# Side-chain swaps in an antibody Fv against a bacterial RNA-binding protein

The target is a bacterial RNA-binding protein: MQYTKTSENPIVITIKKMPISLGQFLKFADLVQDGVEAKIVILQGEVKVNDSIETRRGRKLYPKDTVVFRDKTMLLVTGTCP

The starting Fv, numbered sequentially along each of VH and VL: VH: QVQLQESGPGLVAPSQSLSITCTVSGFDLSKVALNWVRQPPGKGLEWLGMIVVNDIIEYNSALKSRLSISKDNSKSQVFLKMNSLHTDDTARYYCARFSLTDPSYWGQGTTLTVSS VL: DIVLTQSPASLSASVGETVTITCRASGNVRRYVAWYQQKQGKSPQLLVYYTSKLEDGVPSRFSGSGSGTQYSLKINSLQPEDFGSYYCQHAFFLQGTFGGGTKLEIK

In silico complex, binder last:
Amino acid sequence: MQYTKTSENPIVITIKKMPISLGQFLKFADLVQDGVEAKIVILQGEVKVNDSIETRRGRKLYPKDTVVFRDKTMLLVTGTCP
Amino acid sequence: QVQLQESGPGLVAPSQSLSITCTVSGFDLSKVALNWVRQPPGKGLEWLGMIVVNDIIEYNSALKSRLSISKDNSKSQVFLKMNSLHTDDTARYYCARFSLTDPSYWGQGTTLTVSS
Amino acid sequence: DIVLTQSPASLSASVGETVTITCRASGNVRRYVAWYQQKQGKSPQLLVYYTSKLEDGVPSRFSGSGSGTQYSLKINSLQPEDFGSYYCQHAFFLQGTFGGGTKLEIK
């Protein structure tokens, strides 16, 4: 059993196609129940992208971007199918 | 270090207006919501309103007609105005940063007495 | 506006007992519920946020739970320093609304 504080070891999230908007990402990663929740948490300054508070739900996310929400640090990577 | 500090007039006559300033440091006021809360002596906490990014302002619907919240990001200040004061507006007034997902931060509060 | 209905309004209990305070929201607040303790003459102090996360320094005898519209704060093994007032709060829907409070008296 091993894990780990999220601040030391980011959770790696694989996204098949990027860019993905911040609002879509929060729903995809099952961090929010619905789009209303995504909009509100972003608008109220609860989400960081690359160590900066991001307040626009349409912010585009790319490979190697980090998202922090509810003490979870998430690193976005591209999924590739061989 | 996050800090919030309220300053206000202390004593005001009925029918006059209240103006309180919250000065903040340790975070970017332009990107987070800031809230006003009051507590009358011996009574519970009452949320007054919040100001969020993009100039969205929400008020307690029971008090909305008398309240105005504004901010000055360059001075790191948030302002609360309340008109047509009554003696039952006597309370301790707080500014606070509420976070949905992280700890909240409160000022010490400033007391307003409305003397009839 | 979302209304938080907190019960009971007052509660008397002995040291060592377990108490539960409840908070019902008039709409789904997505688990964004906080609990505060307020000692007489002091500012409110955060105990729990996001339903069940303890603020640093809060004893583990405090626990929060709930989802949707129903939330609770449980205090196990009540201590003398736990008396005071307790408030639930939600900060969702661009509101920061509080419950009516629960006054906890230790016998």

All structures and effects on binding here are estimates from computation, not measurements.

## Design 1: VH Leu100Asn/VL Arg30Gly/VL Tyr32Asn

Introduced into the starting Fv, our first template, these swaps are predicted to impair binding severely. The variant cannot be placed reliably on the target.

In the template, VH Leu100 in CDR-H3 lies against target Val41 and Glu46. In CDR-L1, VL Arg30 forms a salt bridge with target Asp34, while VL Tyr32 hydrogen-bonds to target Glu37 and covers Val41. Removing a positive charge and two bulky side chains plausibly strips away too much, though their shares cannot be separated.

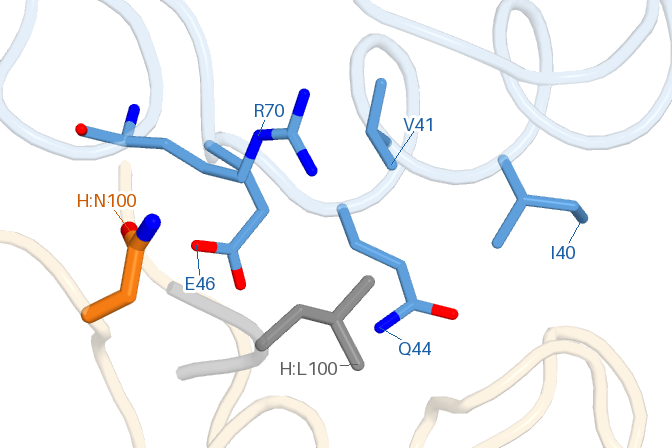
VH Leu100Asn overlaid on the template's pose near target Val41, Gln44 and Glu46, with the old side chain gray, the new one orange and target residues blue. These views use one predicted model apiece and draw its polar contacts as dashes; the description keeps to bonds found in a majority of the models.

## Design 2: VH Lys31Ser/VH Thr101Phe

Judged against the template, this variant's predicted hold is neither firmer nor looser.

VH Lys31 in CDR-H1 hydrogen-bonds to the backbone of target Ile53, which the shorter serine only grazes. In CDR-H3, phenylalanine keeps VH Thr101's contact with target Phe69 and Arg70 but has no hydroxyl to bond with Glu46. The pose shifts, and new contacts, including VL Phe93 against target Ile40, may offset the losses. The template stays.

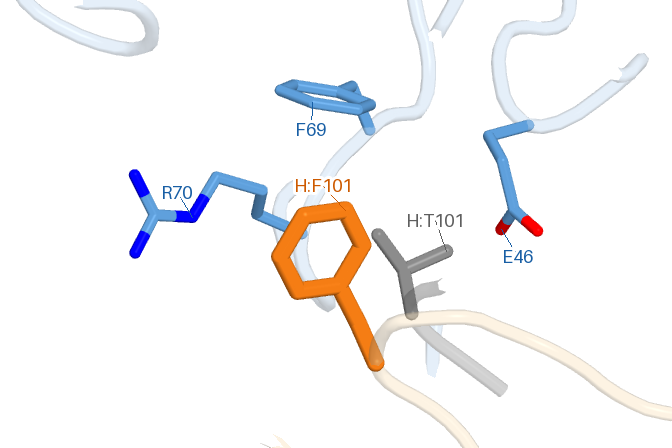
VH Thr101Phe beside target Glu46, Phe69 and Arg70.

## Design 3: VH Leu100Tyr/VL Tyr32Lys/VL Leu94Val

Against the target, these swaps make for a much worse predicted binder, with no dependable pose.

VL Leu94 in CDR-L3 normally rests on target Ile40, Leu43 and Gln44, and valine has less reach. Lysine at VL 32 could in principle pair with target Glu37, but offers no ring to cover Val41. Tyrosine at VH 100 may be too large for the space beside that same valine. Any of these could contribute.

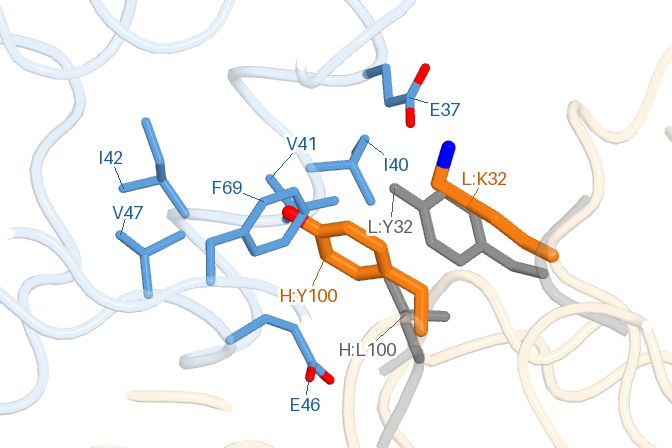
VH Leu100Tyr and VL Tyr32Lys overlaid on the template's pose near target Glu37, Val41 and Glu46.

## Design 4: VH Asp102Glu

The VH Asp102Glu form is expected to grip the target about as tightly as the template does.

This CDR-H3 aspartate sits near two like charges, target Glu46 and Asp71. Glutamate keeps the charge and makes no lasting contact. Escaping those neighbours brings no evident benefit, suggesting that the repulsion is mild. The swap is not kept.

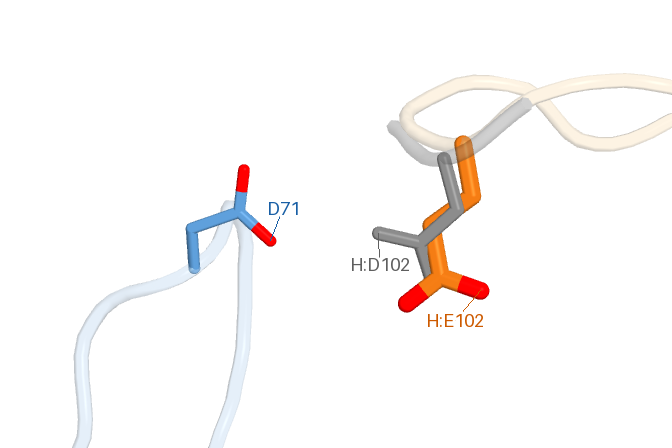
VH Asp102Glu with target Asp71.

## Design 5: VH Phe98Pro/VL Phe92Ala

Relative to the template, this variant is predicted to bind far worse. Its position on the target is uncertain.

VL Phe92 in CDR-L3 lays its ring against the target helix at Glu37 and Ile40, a surface that alanine is too small to cover. VH Phe98 only brushes target Glu46, but proline could distort CDR-H3 just ahead of its main contact residues. Both explanations remain open.

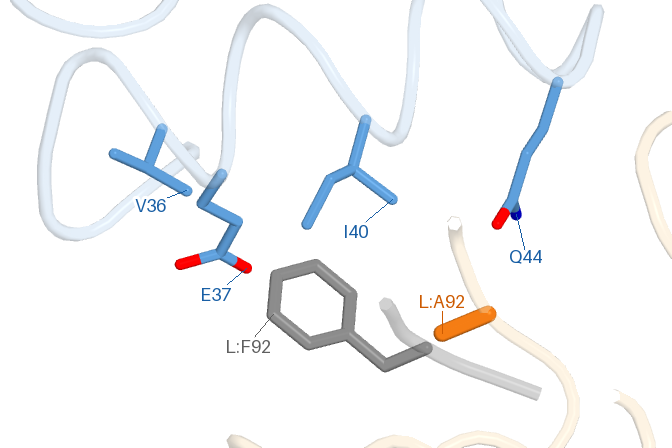
VL Phe92Ala beside target Val36, Glu37, Ile40 and Gln44.

## Design 6: VL Tyr32Ile

According to the prediction, VL Tyr32Ile makes the Fv much worse at holding the target. No trustworthy pose emerges.

Here one swap is enough. Tyrosine supplies both a hydrogen bond to target Glu37 and a flat surface against Glu37 and Val41. Isoleucine is hydrophobic, but shorter, branched and without a hydroxyl. The site seems to need tyrosine's combination of shape and polar tip, and losing it could also account for designs 1 and 3.

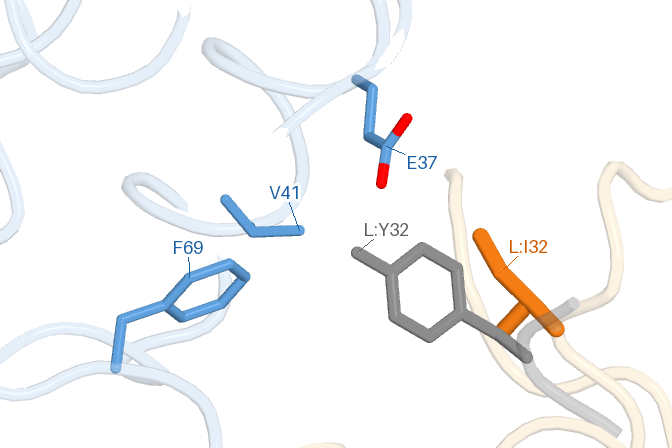
VL Tyr32Ile overlaid on the template's pose near target Glu37, Val41 and Phe69.

## Design 7: VH Val53Ala

When introduced into the template, VH Val53Ala improves predicted binding.

This CDR-H2 position touches target Thr55 with either side chain. Elsewhere, VL Arg30 gains a salt bridge to target Glu37, while VH Thr101 loses contact with target Phe69 and VL Tyr32 with target Val41. The smaller residue may let the Fv settle differently, although the local contact does not explain the gain. This design becomes the template.

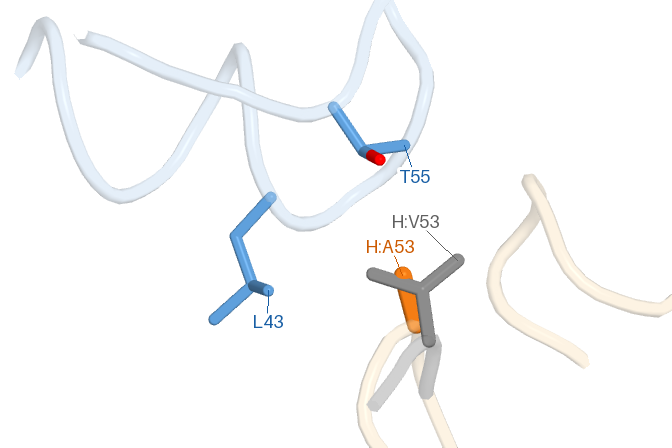
VH Val53Ala beside target Leu43 and Thr55.

## Design 8: VH Ala33Glu/VH Thr101Asn/VL Phe92Ala

Compared with the new template, this variant's computed hold is far looser.

VH Ala33 in CDR-H1 just reaches target Gln44, and glutamate there puts a negative charge near target Glu46. VH Asn101 keeps threonine's hydrogen bonds to the backbone of target Glu46 and Arg70, but not its contact with Lys48. VL Ala92 gives up target Glu37 and Ile40, though neighbouring VL Phe93 picks up Glu37. Repulsion and lost packing are both likely costs.

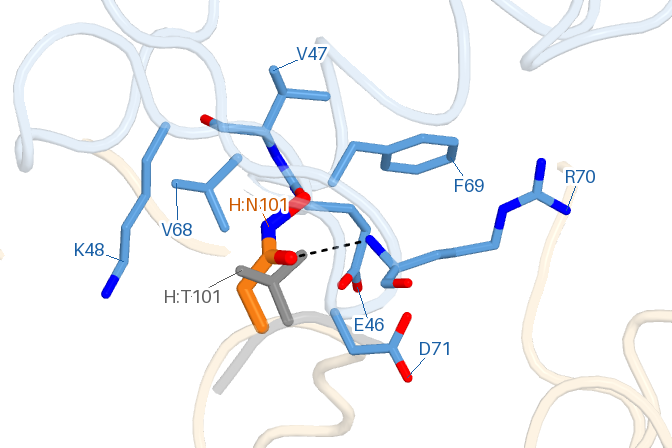
VH Thr101Asn near target Glu46, Lys48 and Arg70.

## Design 9: VH Thr101Phe/VH Pro103Ser

These two CDR-H3 swaps make for a worse binder in the prediction.

VH Phe101 leans on target Glu46, Phe69 and Arg70, but loses threonine's backbone hydrogen bonds. VH Pro103 has only marginal contact with target Lys5, and serine makes no steady contact. A salt bridge between VL Lys53 and target Asp71 also disappears. As in design 2, a design with a ring at VH 101 gains nothing overall, perhaps because the added packing costs polar bonds.

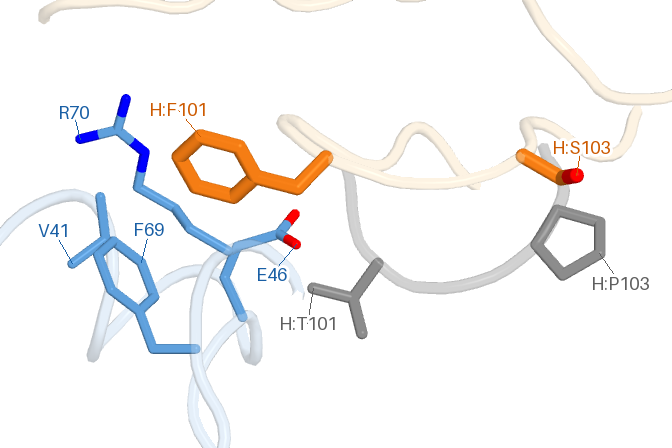
VH Thr101Phe and VH Pro103Ser near target Glu46, Phe69 and Arg70, with the template overlaid on the new pose.

## Design 10: VH Ala33Pro/VH Pro103Ser/VL Ala91Leu

This form of the Fv is predicted to grip the target more tightly.

VH Pro33 sits against target Gln44, which alanine only skims, adding uncharged surface and perhaps stiffening CDR-H1. VH Ser103 again has no stable partner, and VL 91 in CDR-L3 hardly meets target Gln44 as either alanine or leucine.

Nearby, VH Leu100 gains contact with target Gln44, VH Thr101 recovers target Phe69, and VL Tyr32 recovers target Val41. The VL Lys53 salt bridge is lost here too, so it appears dispensable. Closer packing may explain the gain, but no swap is isolated. All three enter the template.

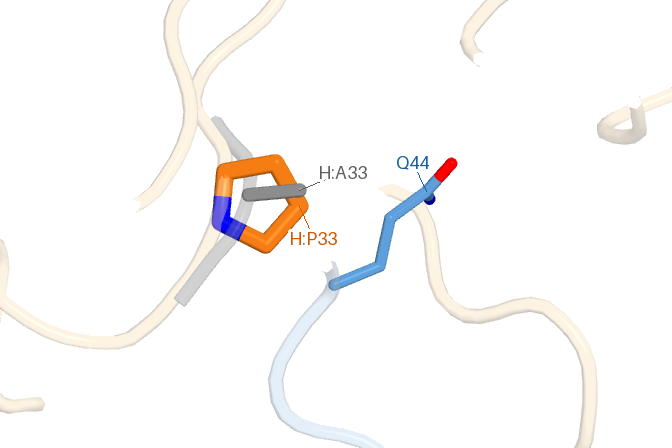
VH Ala33Pro beside target Gln44.

## Design 11: VH Asp102Ser/VL Tyr50Glu

Relative to that template, this variant is predicted to bind better.

VL Tyr50 in CDR-L2 hydrogen-bonds to target Arg70 and lies along it. Glutamate keeps the close contact and forms a salt bridge. VL Tyr32 gains a hydrogen bond to the same arginine while losing target Val41, and VL Lys53 now sits near the arginine's like charge.

VH 102 has no steady contact before or after. The new ion pair is the most visible explanation, though removing the aspartate's charge may also help. Both swaps are carried forward.

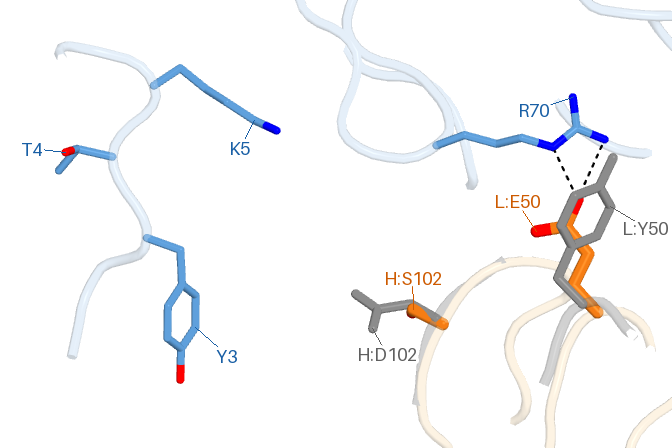
VL Tyr50Glu and VH Asp102Ser with target Tyr3, Thr4, Lys5 and Arg70.

## Design 12: VH Pro33Asn/VL Tyr32Trp/VL Phe92His

The prediction has these swaps making the Fv far worse at holding the target, and leaves the pose unresolved.

VL Tyr32 now links target Glu37 and Arg70, which the bulkier tryptophan, lacking a hydroxyl, is unlikely to reproduce. Histidine is smaller and more polar than VL Phe92, which covers target Val36, Glu37 and Ile40. Asparagine replaces the VH Pro33 ring beside target Gln44. Keeping both VL positions aromatic is not enough in this combination.

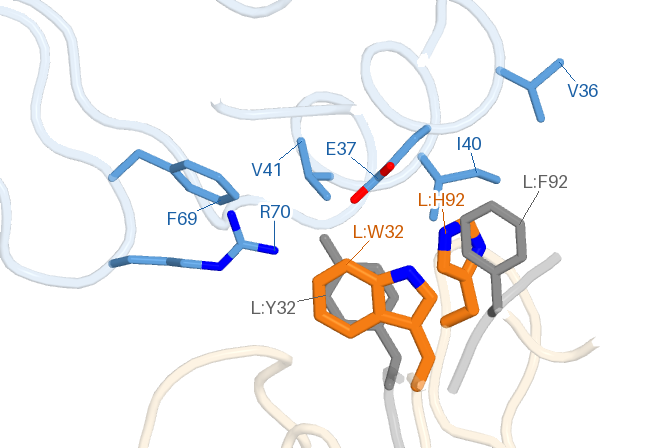
VL Tyr32Trp and VL Phe92His overlaid on the template's pose near target Val36, Glu37, Ile40 and Arg70.

## Design 13: VL Tyr32Lys/VL Phe92Leu

Introduced together, these swaps sharply impair predicted binding. The Fv finds no well-defined placement.

Both rings that meet target Glu37 are gone. Lysine complements that glutamate but would bring a positive charge near target Arg70. Leucine stays hydrophobic, yet may not span target Val36 to Ile40 as phenylalanine does. Given design 6, losing the tyrosine might suffice.

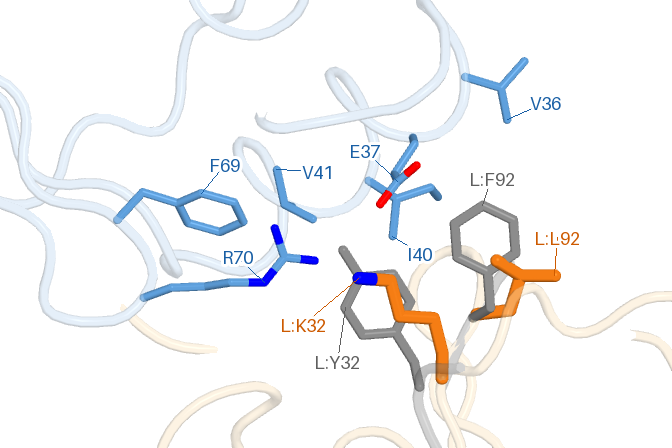
VL Tyr32Lys and VL Phe92Leu overlaid on the template's pose near target Glu37, Ile40 and Arg70.

## Design 14: VH Pro33Arg/VH Ala53Pro/VL Phe92Leu

Judged against the template, this variant's modelled hold is much looser.

The Fv adopts a different pose. VH Arg33 leaves target Gln44 for Gln33 and the backbone of Asp30, and VH Pro53 moves from target Thr55 to Asp30. VL Leu92 keeps only target Glu37, losing Val36 and Ile40. A long arginine may not fit where proline does, and the new contacts apparently fail to replace the old ones.

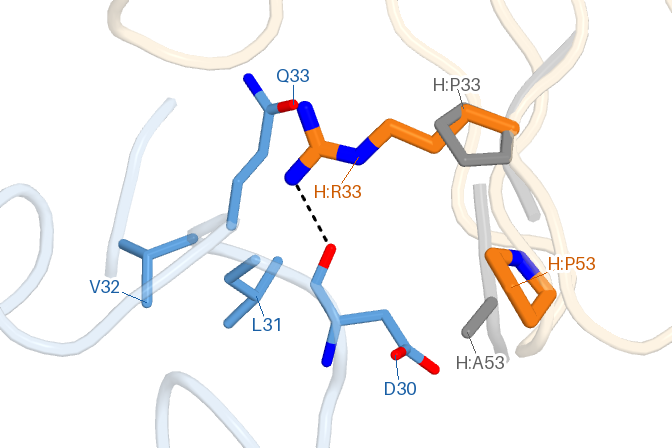
VH Pro33Arg and VH Ala53Pro near target Asp30 and Gln33, with the template overlaid on the new pose.

## Design 15: VH Thr101Ser/VL Glu50Arg

Against the target, this pair is expected to make for a far worse binder.

VL Arg50 still touches target Arg70, but the salt bridge becomes a meeting of like charges. VH Ser101 bonds to target Glu46 through its backbone and, without threonine's methyl group, loses target Phe69 and Arg70. Both swaps plausibly weaken the same patch, and renewed contact between VH Leu100 and target Val41 does not compensate.

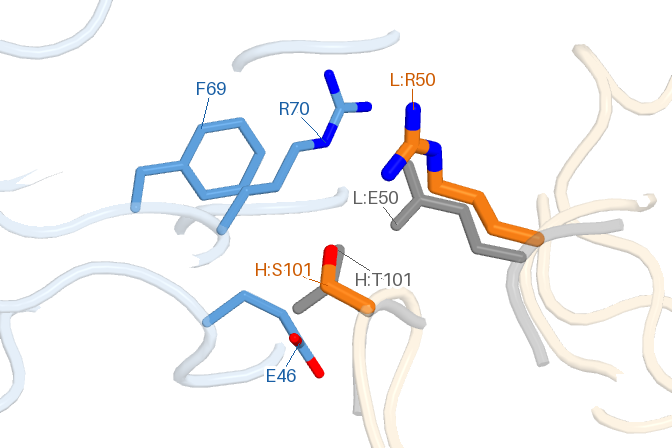
VH Thr101Ser and VL Glu50Arg beside target Glu46, Phe69 and Arg70.

## Design 16: VL Arg30Glu/VL Lys53Val/VL Phe93Leu

This form is computed to grip the target less tightly.

VL Arg30 forms salt bridges with target Asp34 and Glu37, whereas glutamate faces both with the same charge. VL Val53 removes the positive charge near target Arg70 and makes no persistent contact. VL 93 stays peripheral to target Ile40 with either side chain. The charge reversal likely outweighs any relief at VL 53, and the template stays.

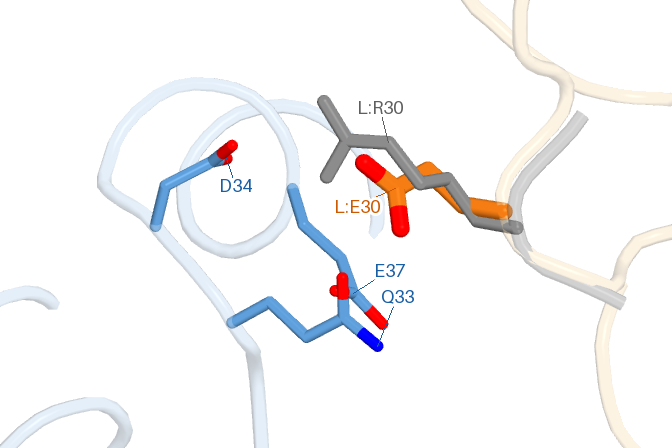
VL Arg30Glu beside target Gln33, Asp34 and Glu37.

## The final design

Design 11 is the best overall, with a confidently modelled interface and far better predicted binding than the start. It carries VH Ala33Pro/Val53Ala/Asp102Ser/Pro103Ser and VL Tyr50Glu/Ala91Leu.

Its sequence: VH: QVQLQESGPGLVAPSQSLSITCTVSGFDLSKVPLNWVRQPPGKGLEWLGMIVANDIIEYNSALKSRLSISKDNSKSQVFLKMNSLHTDDTARYYCARFSLTSSSYWGQGTTLTVSS VL: DIVLTQSPASLSASVGETVTITCRASGNVRRYVAWYQQKQGKSPQLLVYETSKLEDGVPSRFSGSGSGTQYSLKINSLQPEDFGSYYCQHLFFLQGTFGGGTKLEIK

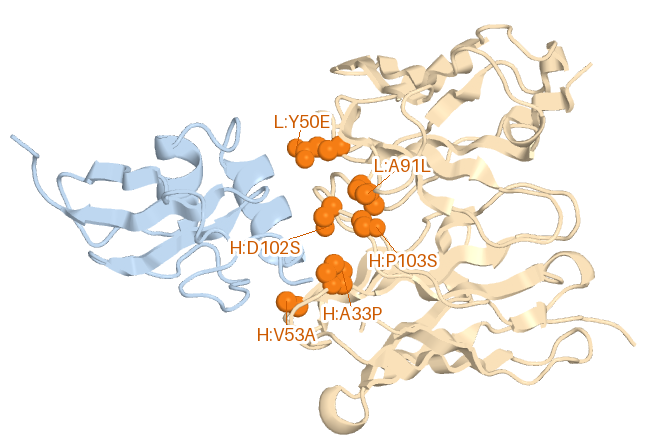
The final complex, with the target pale blue, the Fv pale orange and side chains that differ from the start as orange spheres.

## What this target wants

Along the target helix, the predictions favor tyrosine at VL 32, bonded to target Glu37 and Arg70. Every design that replaces it is predicted to fare far worse. The predictions also favor phenylalanine at VL 92 over target Val36 and Ile40, and leucines at VL 94 and VH 100 around target Gln44, though these three are only changed alongside other swaps.

Charges should complement their local patch: arginine at VL 30 for target Asp34 and Glu37, and glutamate at VL 50 for target Arg70. Target Glu46 is met by hydrogen bonds from VH Ser99, the VH Leu100 backbone and VH Thr101, which also touches target Phe69. Compact residues suit the other VH loops, with alanine at VH 53 and, less directly supported, proline at VH 33.

The predictions argue against giving up either VL ring at 32 and 92, reversing the charge at VL 30 or VL 50, and placing a long charged side chain at VH 33.